A binding site built from strands and loops poses a mixed chemical problem. Its exposed nonpolar side chains favor being covered, while the charged groups and backbone edges among them need new partners if they lose their water. The target here is a cyanophage baseplate Pam3 plug gp18 domain-containing protein from Alcaligenaceae, possibly just one domain of it, and the binder is a 124-residue nanobody.

Target sequence: MIEITLKAGSANAHQRFTQRLGDNLLEFRVNYLAYQEVPLWVLDIYRDGAPVALGLGLNSGAVMTEGYNLPDDIGRLIFVGAEATLDNLGKDNHLVWLPA

Starting nanobody: QVQLVESGGGLVQAGGSLKVSCAASGRTSSIIYMAWFRQAPGKEREFVSGIFSNGRTFYADSVKGRFTISRDNTKNTVSLQMDSLKPEDTAVYYCAALVPRDPSDPSGPLERYWGQGTQVTVSS

Predicted structure:
């Protein structure tokens, strides 16, 4: 089990980093989409430049957040905690990886 | 399926302490995460604290240092010790659990279960 570090605030509204999850080295692209009717953080994941998972909304609202099953036995992502806002991402909420 | 039953709510004066508990029954060996949420009148339900099956804990900023989540693996019970209570902590406290939808496929899709809630009232 690994917590994936996320950074909040407008300075980090378009953040990109690599993260090793088991035997996979993945690129995470995390973007705050402010121009939509309901602004939200969205996660895209790549491996060697190829998409692994795209358009994963980081939602935890009034209900417990969904789990995201990743392909190729990479495992599962779970977003838990407070509803994500521009300023609280990774502070009051947590992206957690569970191995397959 | 999993059933969750909260207990331990009540009336307490500001600055006091209270412990709420959540007993899980059914297919409890499959639970990967349990959490407390609360809902005050006229407000949306909000996260308070959570605990993973490996013991990793998380807290909302508003309760850090005052609330402590713990679990008893032998009884499948998760508790929230609430100290230094404030009137703004007044809410119905709900227990929630994340469980694999299919108990024979623990890496498959997850489902959420909710308890009925227990009232906590903090008077000034």
């Amino acid at each position: 089990m690994i917590e994936i570090t996320l950074k909040a605030g407008s300075a980090n509204a378009h953040q990109r980093f690599t993260q090793r999850l088991g035997d996979n080295l993945l690129e995470f692209r995390v973007n705050y989409l402010a121009y939509q009717e309901v602004p939200l953080w969205v996660l895209d994941i790549y491996r060697d430049g190829a998409p692994v998972a795209l358009g994963l909304g980081l939602n935890s609202g009034a209900v417990m957040t969904e789990g995201y099953n990743l392909p190729d036995d990479i495992g599962r992502l779970i977003f838990v905690g407070a509803e994500a806002t521009l300023d609280n991402l990774g502070k009051d909420n947590h992206l957690v990886w569970l191995p397959a | 399926q999993v059933q969750l039953v909260e207990s331990g709510g009540g009336l307490v004066q500001a600055g006091g302490s209270l412990k709420v508990s959540c007993a899980a029954s059914g297919r409890t060996s499959s639970i990967i995460y349990m959490a407390w949420f609360r809902q005050a009148p006229g407000k949306e339900r909000e996260f308070v604290s959570g605990i993973f099956s490996n013991g990793r804990t998380f807290y909302a900023d508003s309760v850090k240092g005052r609330f402590t989540i713990s679990r008893d693996n032998t009884k499948n019970t998760v508790s929230l010790q609430m100290d230094s209570l404030k009137p703004e902590d007044t809410a119905v406290y709900y227990c929630a659990a994340l469980v694999p939808r299919d108990p024979s496929d623990p890496s498959g899709p997850l489902e959420r279960y909710w308890g009925q809630g227990t009232q906590v009232t903090v008077s000034s």

All structures and all effects of replacements are computed predictions, not measurements. Residues are numbered sequentially along each chain rather than by an antibody scheme.

Round 1 makes the replacement Phe52→Arg in the binder's CDR2, where the ring rests on target Met1, Val80 and Val96. What is the net effect on binding?

Result: A large predicted loss, so the starting design stays. The variant cannot be placed reliably on the target, probably because a charged side chain suits this nonpolar patch poorly.

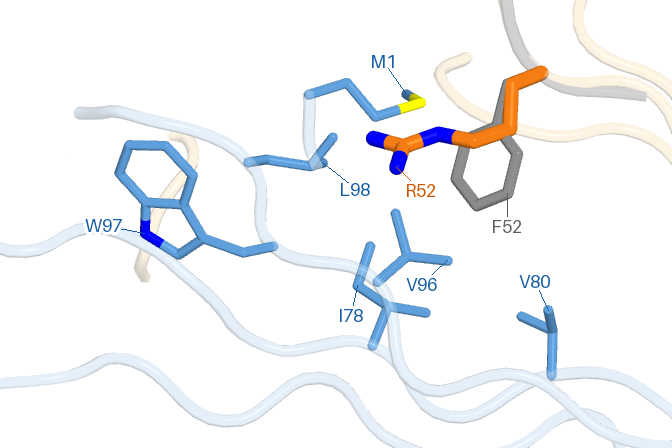
Phe52→Arg is overlaid on the earlier pose, with the old side chain gray, the new one orange, and target residues including Met1, Val80 and Val96 blue. In every panel, a dashed line is a polar contact in that particular model; a bond that most other predictions lack is treated as absent in the text.

Round 2 tries Tyr33→Lys/Leu110→Met. Tyr33 in CDR1 touches target Met64 and Val80, and Leu110 in CDR3 touches target Arg76 and Ile78. Is binding better afterward, or not?

Result: Not better; it is predicted to be far worse, and the pair is dropped. No dependable pose emerges. Trading a ring for a charge may be costly, but the two effects cannot be separated.

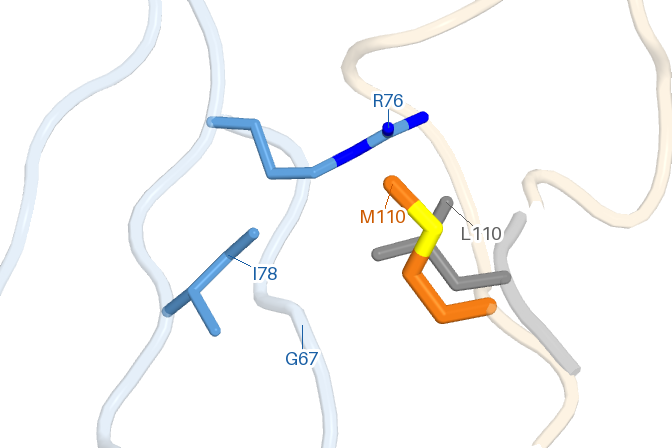
Leu110→Met is overlaid on the earlier pose beside target Gly67, Arg76 and Ile78.

Round 3 brings Pro106→Asp to CDR3, where the proline only grazes target Arg76. Is this variant a weaker or stronger partner?

Result: Stronger, the prediction suggests, and it becomes the best design so far. The backbone of Asp106 hydrogen-bonds to target Arg76. Removing proline's constraint may let the loop reach that partner.

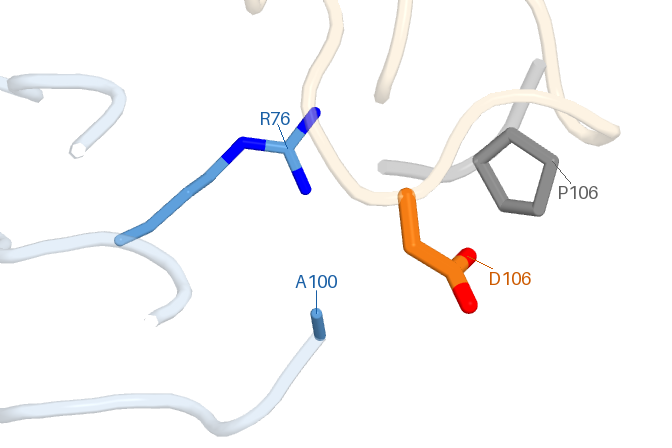
Pro106→Asp is shown with target Arg76 and Ala100.

Round 4 repeats Phe52→Arg, now with Asp106 in the binder. The ring still lies on target Met1, Val80 and Val96. How would this change engagement with the target?

Result: It greatly weakens predicted engagement, and Phe52 stays. Again the binder has no reliable placement, which suggests that the gain in CDR3 cannot offset a charge on this patch.

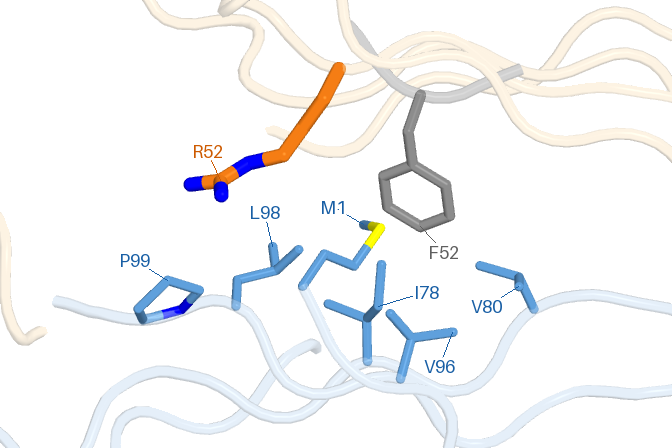
Phe52→Arg appears among target residues including Met1, Val80 and Val96.

Round 5 combines Phe58→Tyr/Ser104→Asp. Phe58 in CDR2 leans on target His94, while Ser104 in CDR3 has no consistent contact. What is the net effect on binding?

Result: A predicted gain, and both replacements carry forward. Tyr58 hydrogen-bonds to target Glu3 and packs against it, along with Val80, His94 and Val96. Asp104 finds no lasting partner, so the new hydroxyl is the likelier cause, though it is not tested alone.

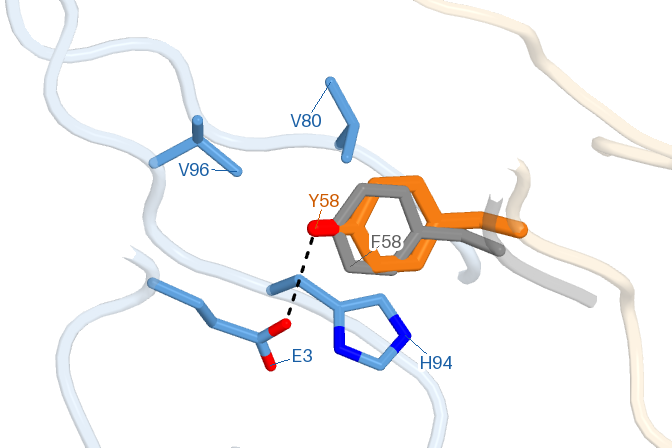
Phe58→Tyr is shown with target Glu3, Val80, His94 and Val96.

Round 6 makes Arg112→Ser in CDR3. The arginine lies against target Met64, hydrogen-bonds to its backbone and forms a salt bridge with target Glu66. Does binding improve, or not?

Result: It does not. Predicted binding is worse, and Arg112 stays. Ser112 still touches target Met64, but both polar links vanish, and binder Phe52 loses target Leu98. A short, neutral side chain probably cannot replace arginine's reach and charge.

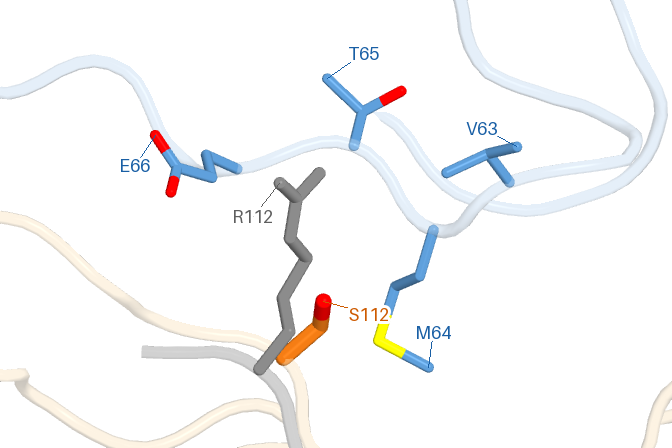
Arg112→Ser is shown beside target Val63, Met64, Thr65 and Glu66.

Round 7 tries Pro100→Gly in CDR3, at a residue that just brushes target Arg76. Does this make a weaker or stronger partner?

Result: Much weaker, by prediction, so Pro100 stays. Glycine makes the same faint contact, but the pose shifts. Binder Leu98 leaves target Ile78 and binder Arg112 loses its bond to target Met64, while CDR3 gains contacts with target Val63 and Glu66. Proline's stiffness may help shape the loop.

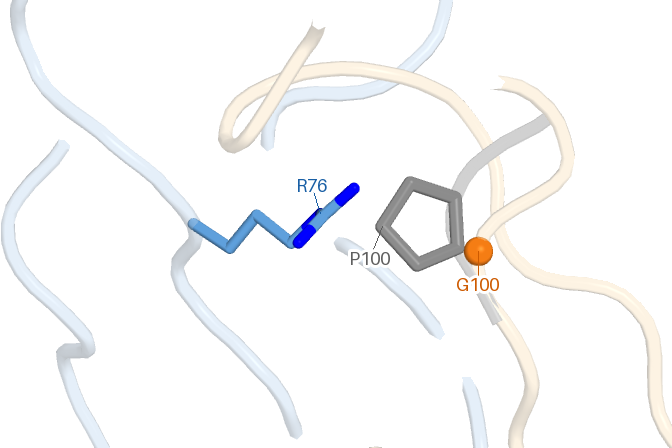
Pro100→Gly is shown with target Arg76.

Round 8 pairs Asp106→Glu/Arg112→Glu. Asp106 bonds through its backbone to target Arg76 and touches Ala100, while Arg112 holds target Met64 and Glu66. How would engagement change?

Result: Modelled engagement weakens sharply, and neither replacement is kept. Both hydrogen bonds survive, but the contact with target Ala100 and the salt bridge go, along with some CDR2 packing. Repulsion between binder Glu112 and target Glu66 is plausible, though either replacement could contribute.

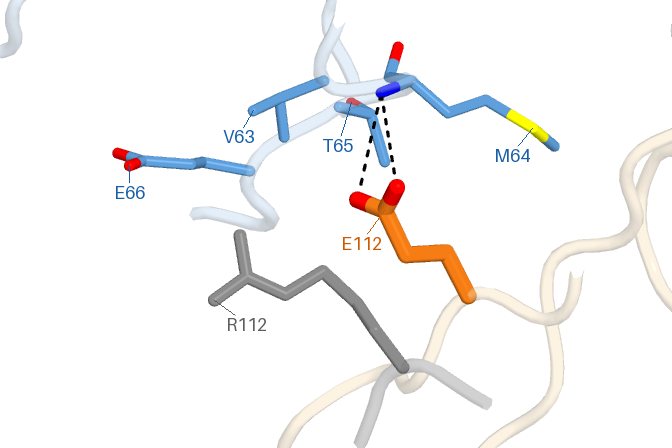
Arg112→Glu is shown beside target residues including Met64 and Glu66.

Round 9 makes Ile32→Phe in CDR1, where isoleucine lightly touches target Ile78 and Leu98. What is the net effect on binding?

Result: A large computed loss, so Ile32 stays. Phe32 merely skims target Arg76. Despite new backbone bonds elsewhere, binder Phe52 loses target Leu98, and binder Tyr58 loses target Val80 and Val96. The bulkier ring may unsettle the neighboring packing.

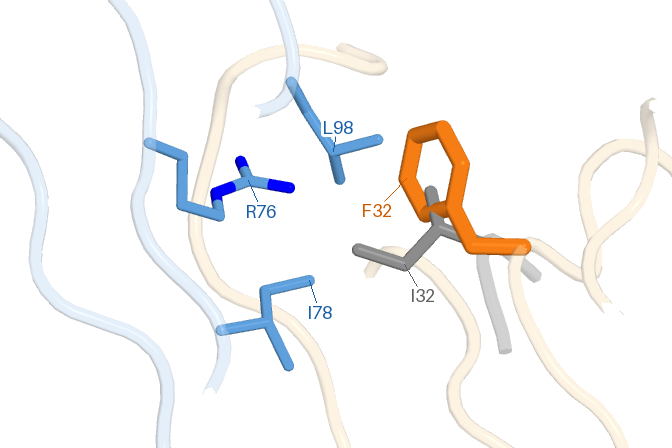
Ile32→Phe is shown with target Arg76, Ile78 and Leu98.

Round 10 tries Tyr58→His. The tyrosine bonds to target Glu3 and covers Val80, His94 and Val96. Is binding better afterward, or not?

Result: Not better; it is expected to be far worse, and Tyr58 stays. His58 touches and hydrogen-bonds to target His94 but gives up the other partners. The smaller, more polar ring seems unable to span the same surface.

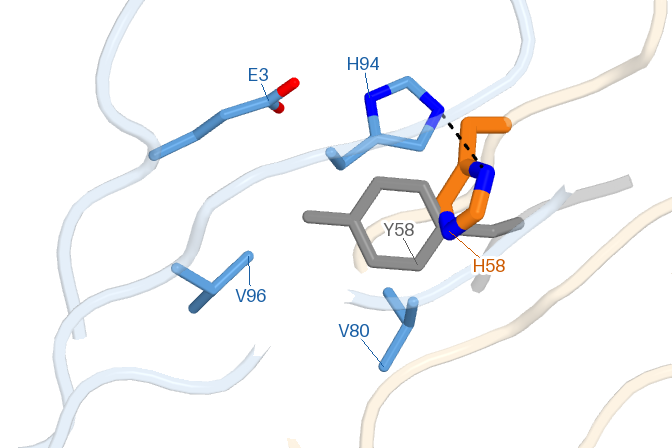
Tyr58→His is shown with target Glu3, Val80, His94 and Val96.

Round 11 makes Tyr33→Val, replacing the ring that sits on target Met64 and Val80. Is the variant a weaker or stronger partner?

Result: Far weaker in the prediction, with no trustworthy pose, so Tyr33 stays. Nonpolar character alone appears insufficient here, and the ring's size or shape probably matters.

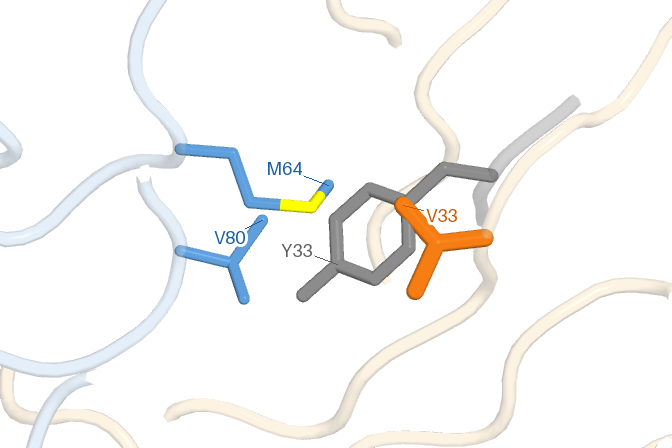
Tyr33→Val is shown with target Met64 and Val80.

Round 12 brings Ser107→Arg to CDR3, where the serine's backbone hydrogen-bonds to target Asn69. How would this change engagement?

Result: It weakens predicted engagement and is discarded. Arg107 keeps the backbone bond, but binder Arg112 loses its hold on target Met64. The larger, charged side chain may disturb the loop farther along.

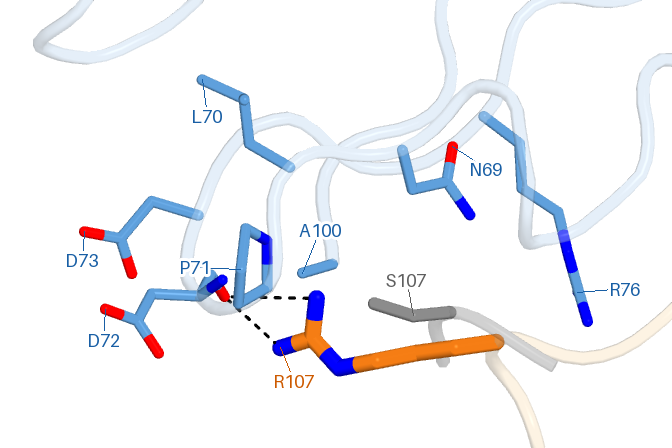
Ser107→Arg appears among target residues including Asn69, Pro71 and Arg76.

Round 13 tries Arg112→Trp, at the position that grips target Met64 and pairs with Glu66. What is the net effect on binding?

Result: A predicted loss, and Arg112 stays. Tryptophan makes no stable contact, although binder Ser107 gains a backbone bond to target Arg76. As with serine at position 112, the missing polar links are a likely cause, and bulk seems no substitute.

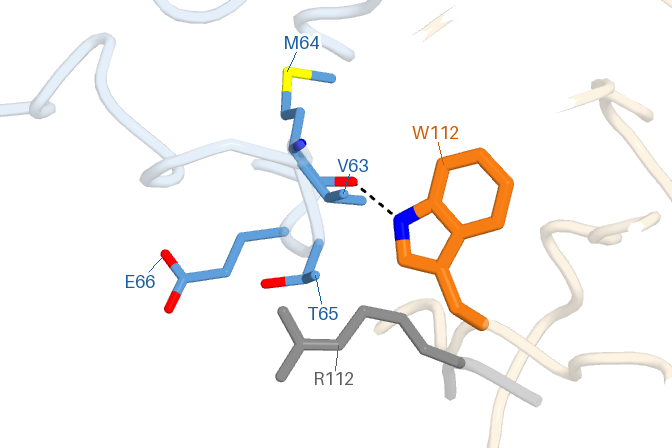
Arg112→Trp is shown beside target Val63, Met64, Thr65 and Glu66.

Round 14 makes Asp105→Tyr in CDR3, where the aspartate's backbone hydrogen-bonds to target Arg76. Is binding better, or not?

Result: Better, yes, as modelled, and this becomes the best design so far. Tyr105 only grazes target Asn69, but the pose shifts. Binder Gly108 now bonds backbone to backbone with that asparagine, while binder Ser107 and Leu98 meet target Pro71 and Glu66, respectively. Binder Asp106 and Gly108 release target Arg76, and binder Arg112 leaves target Met64. The benefit probably comes from this rearrangement more than from the ring's own contact.

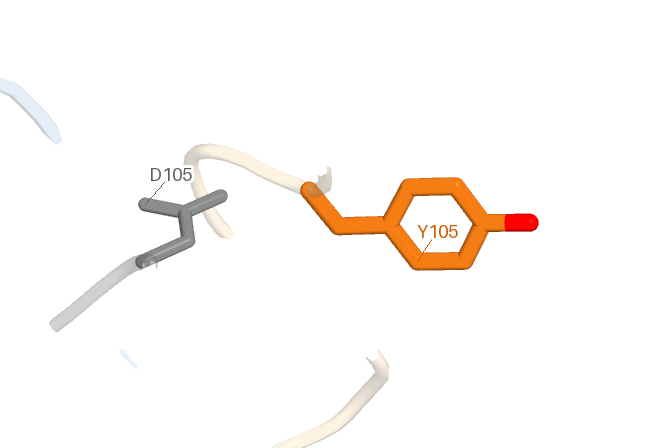
Asp105→Tyr is shown with the old binder overlaid on the new pose and no target residue near enough to draw.

Round 15 combines Leu110→Asp/Arg112→Ile. Leu110 now shares a backbone hydrogen bond with target Gly67 and nestles against it, Tyr68, Asn69, Arg76 and Ile78. Binder Arg112 rests on target Glu66. Is the variant a weaker or stronger partner?

Result: Much weaker, the prediction indicates, and the pair is dropped. In a shifted pose, Asp110 forms a salt bridge with target Arg76 but loses Gly67 through Asn69, and Ile112 touches target Met64. CDR2 also loses packing. The new salt bridge apparently cannot repay these losses, though neither replacement can be blamed alone.

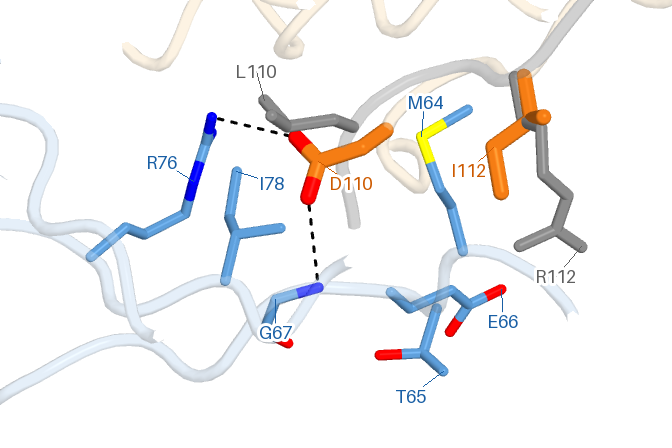
Leu110→Asp/Arg112→Ile is shown near target Met64, Glu66, Gly67 and Arg76, with the old binder overlaid on the new pose.

Round 16 tries Tyr105→Asp/Ser107→Gln. Tyr105 brushes target Asn69, and Ser107 lies against target Pro71. How would engagement change?

Result: Computed engagement weakens, so Tyr105 and Ser107 stay. Asp105 has no steady partner, and Gln107 scarcely reaches target Arg76 and Ala100. The pose shifts, with binder Asp106 and Gly108 returning to target Arg76 and Gly108 releasing target Asn69. This looks like a reversal of round 14, although glutamine may contribute.

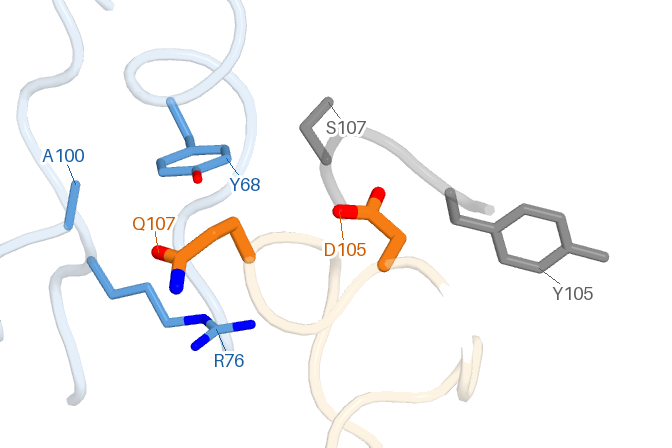
Tyr105→Asp/Ser107→Gln is shown near target Tyr68, Arg76 and Ala100, with the old binder overlaid on the new pose.

Round 17 pairs Tyr33→Arg/Gly108→Ile. Tyr33 now covers target Ile78 and Val80, and Gly108 bonds to the backbone of target Asn69. What is the net effect on binding?

Result: A large predicted loss, with no reliable pose, and neither replacement is kept. A charge on the nonpolar patch or a branched side chain in place of glycine could each be responsible.

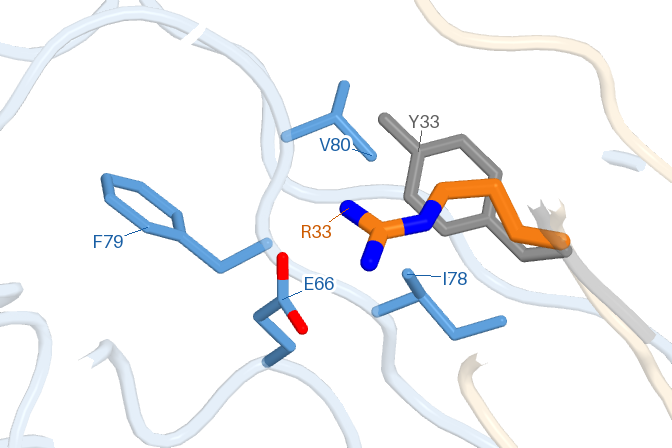
Tyr33→Arg is overlaid on the earlier pose beside target Glu66, Ile78, Phe79 and Val80.

The best design overall comes from round 14 and carries Phe58→Tyr/Ser104→Asp/Asp105→Tyr/Pro106→Asp. It is predicted to bind far better than the starting nanobody, and its interface is modelled with confidence.

Final sequence: QVQLVESGGGLVQAGGSLKVSCAASGRTSSIIYMAWFRQAPGKEREFVSGIFSNGRTYYADSVKGRFTISRDNTKNTVSLQMDSLKPEDTAVYYCAALVPRDPDYDSGPLERYWGQGTQVTVSS

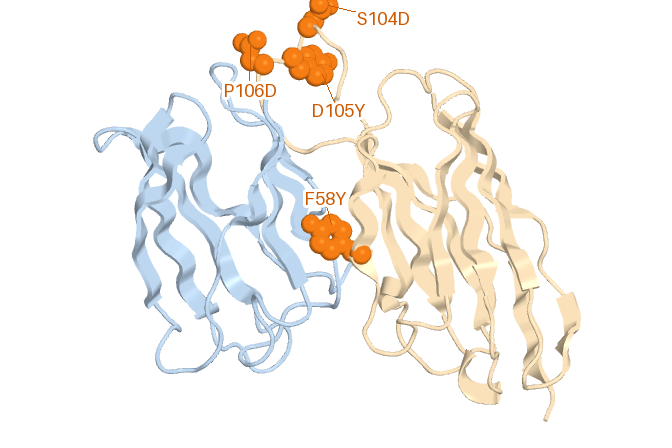
The final complex has the target in pale blue and the binder in pale orange, with side chains that differ from the start as orange spheres.

The predictions favor aromatic cover for the target's nonpolar patch around Met1, Ile78, Val80 and Val96. Binder Tyr33 and Phe52 supply it, and Tyr58 adds a hydroxyl that reaches target Glu3. Beside them, binder Arg56 pairs with the same glutamate, though that position is never varied.

In CDR3, the predictions favor a loop whose backbone bonds to target Gly67 and Asn69. Binder Pro100, Tyr105, Asp106 and a small Ser107 appear to support its shape, while Gly108 and a nonpolar Leu110 lie along the strand. Arginine is preferred at position 112, near target Glu66.

They disfavor a charge at binder position 52, smaller side chains at 33 or 58, a bulky ring at 32, glycine at 100 and arginine at 107. Even residues that hardly meet the target deserve care, because replacing them can rearrange the modelled contacts elsewhere.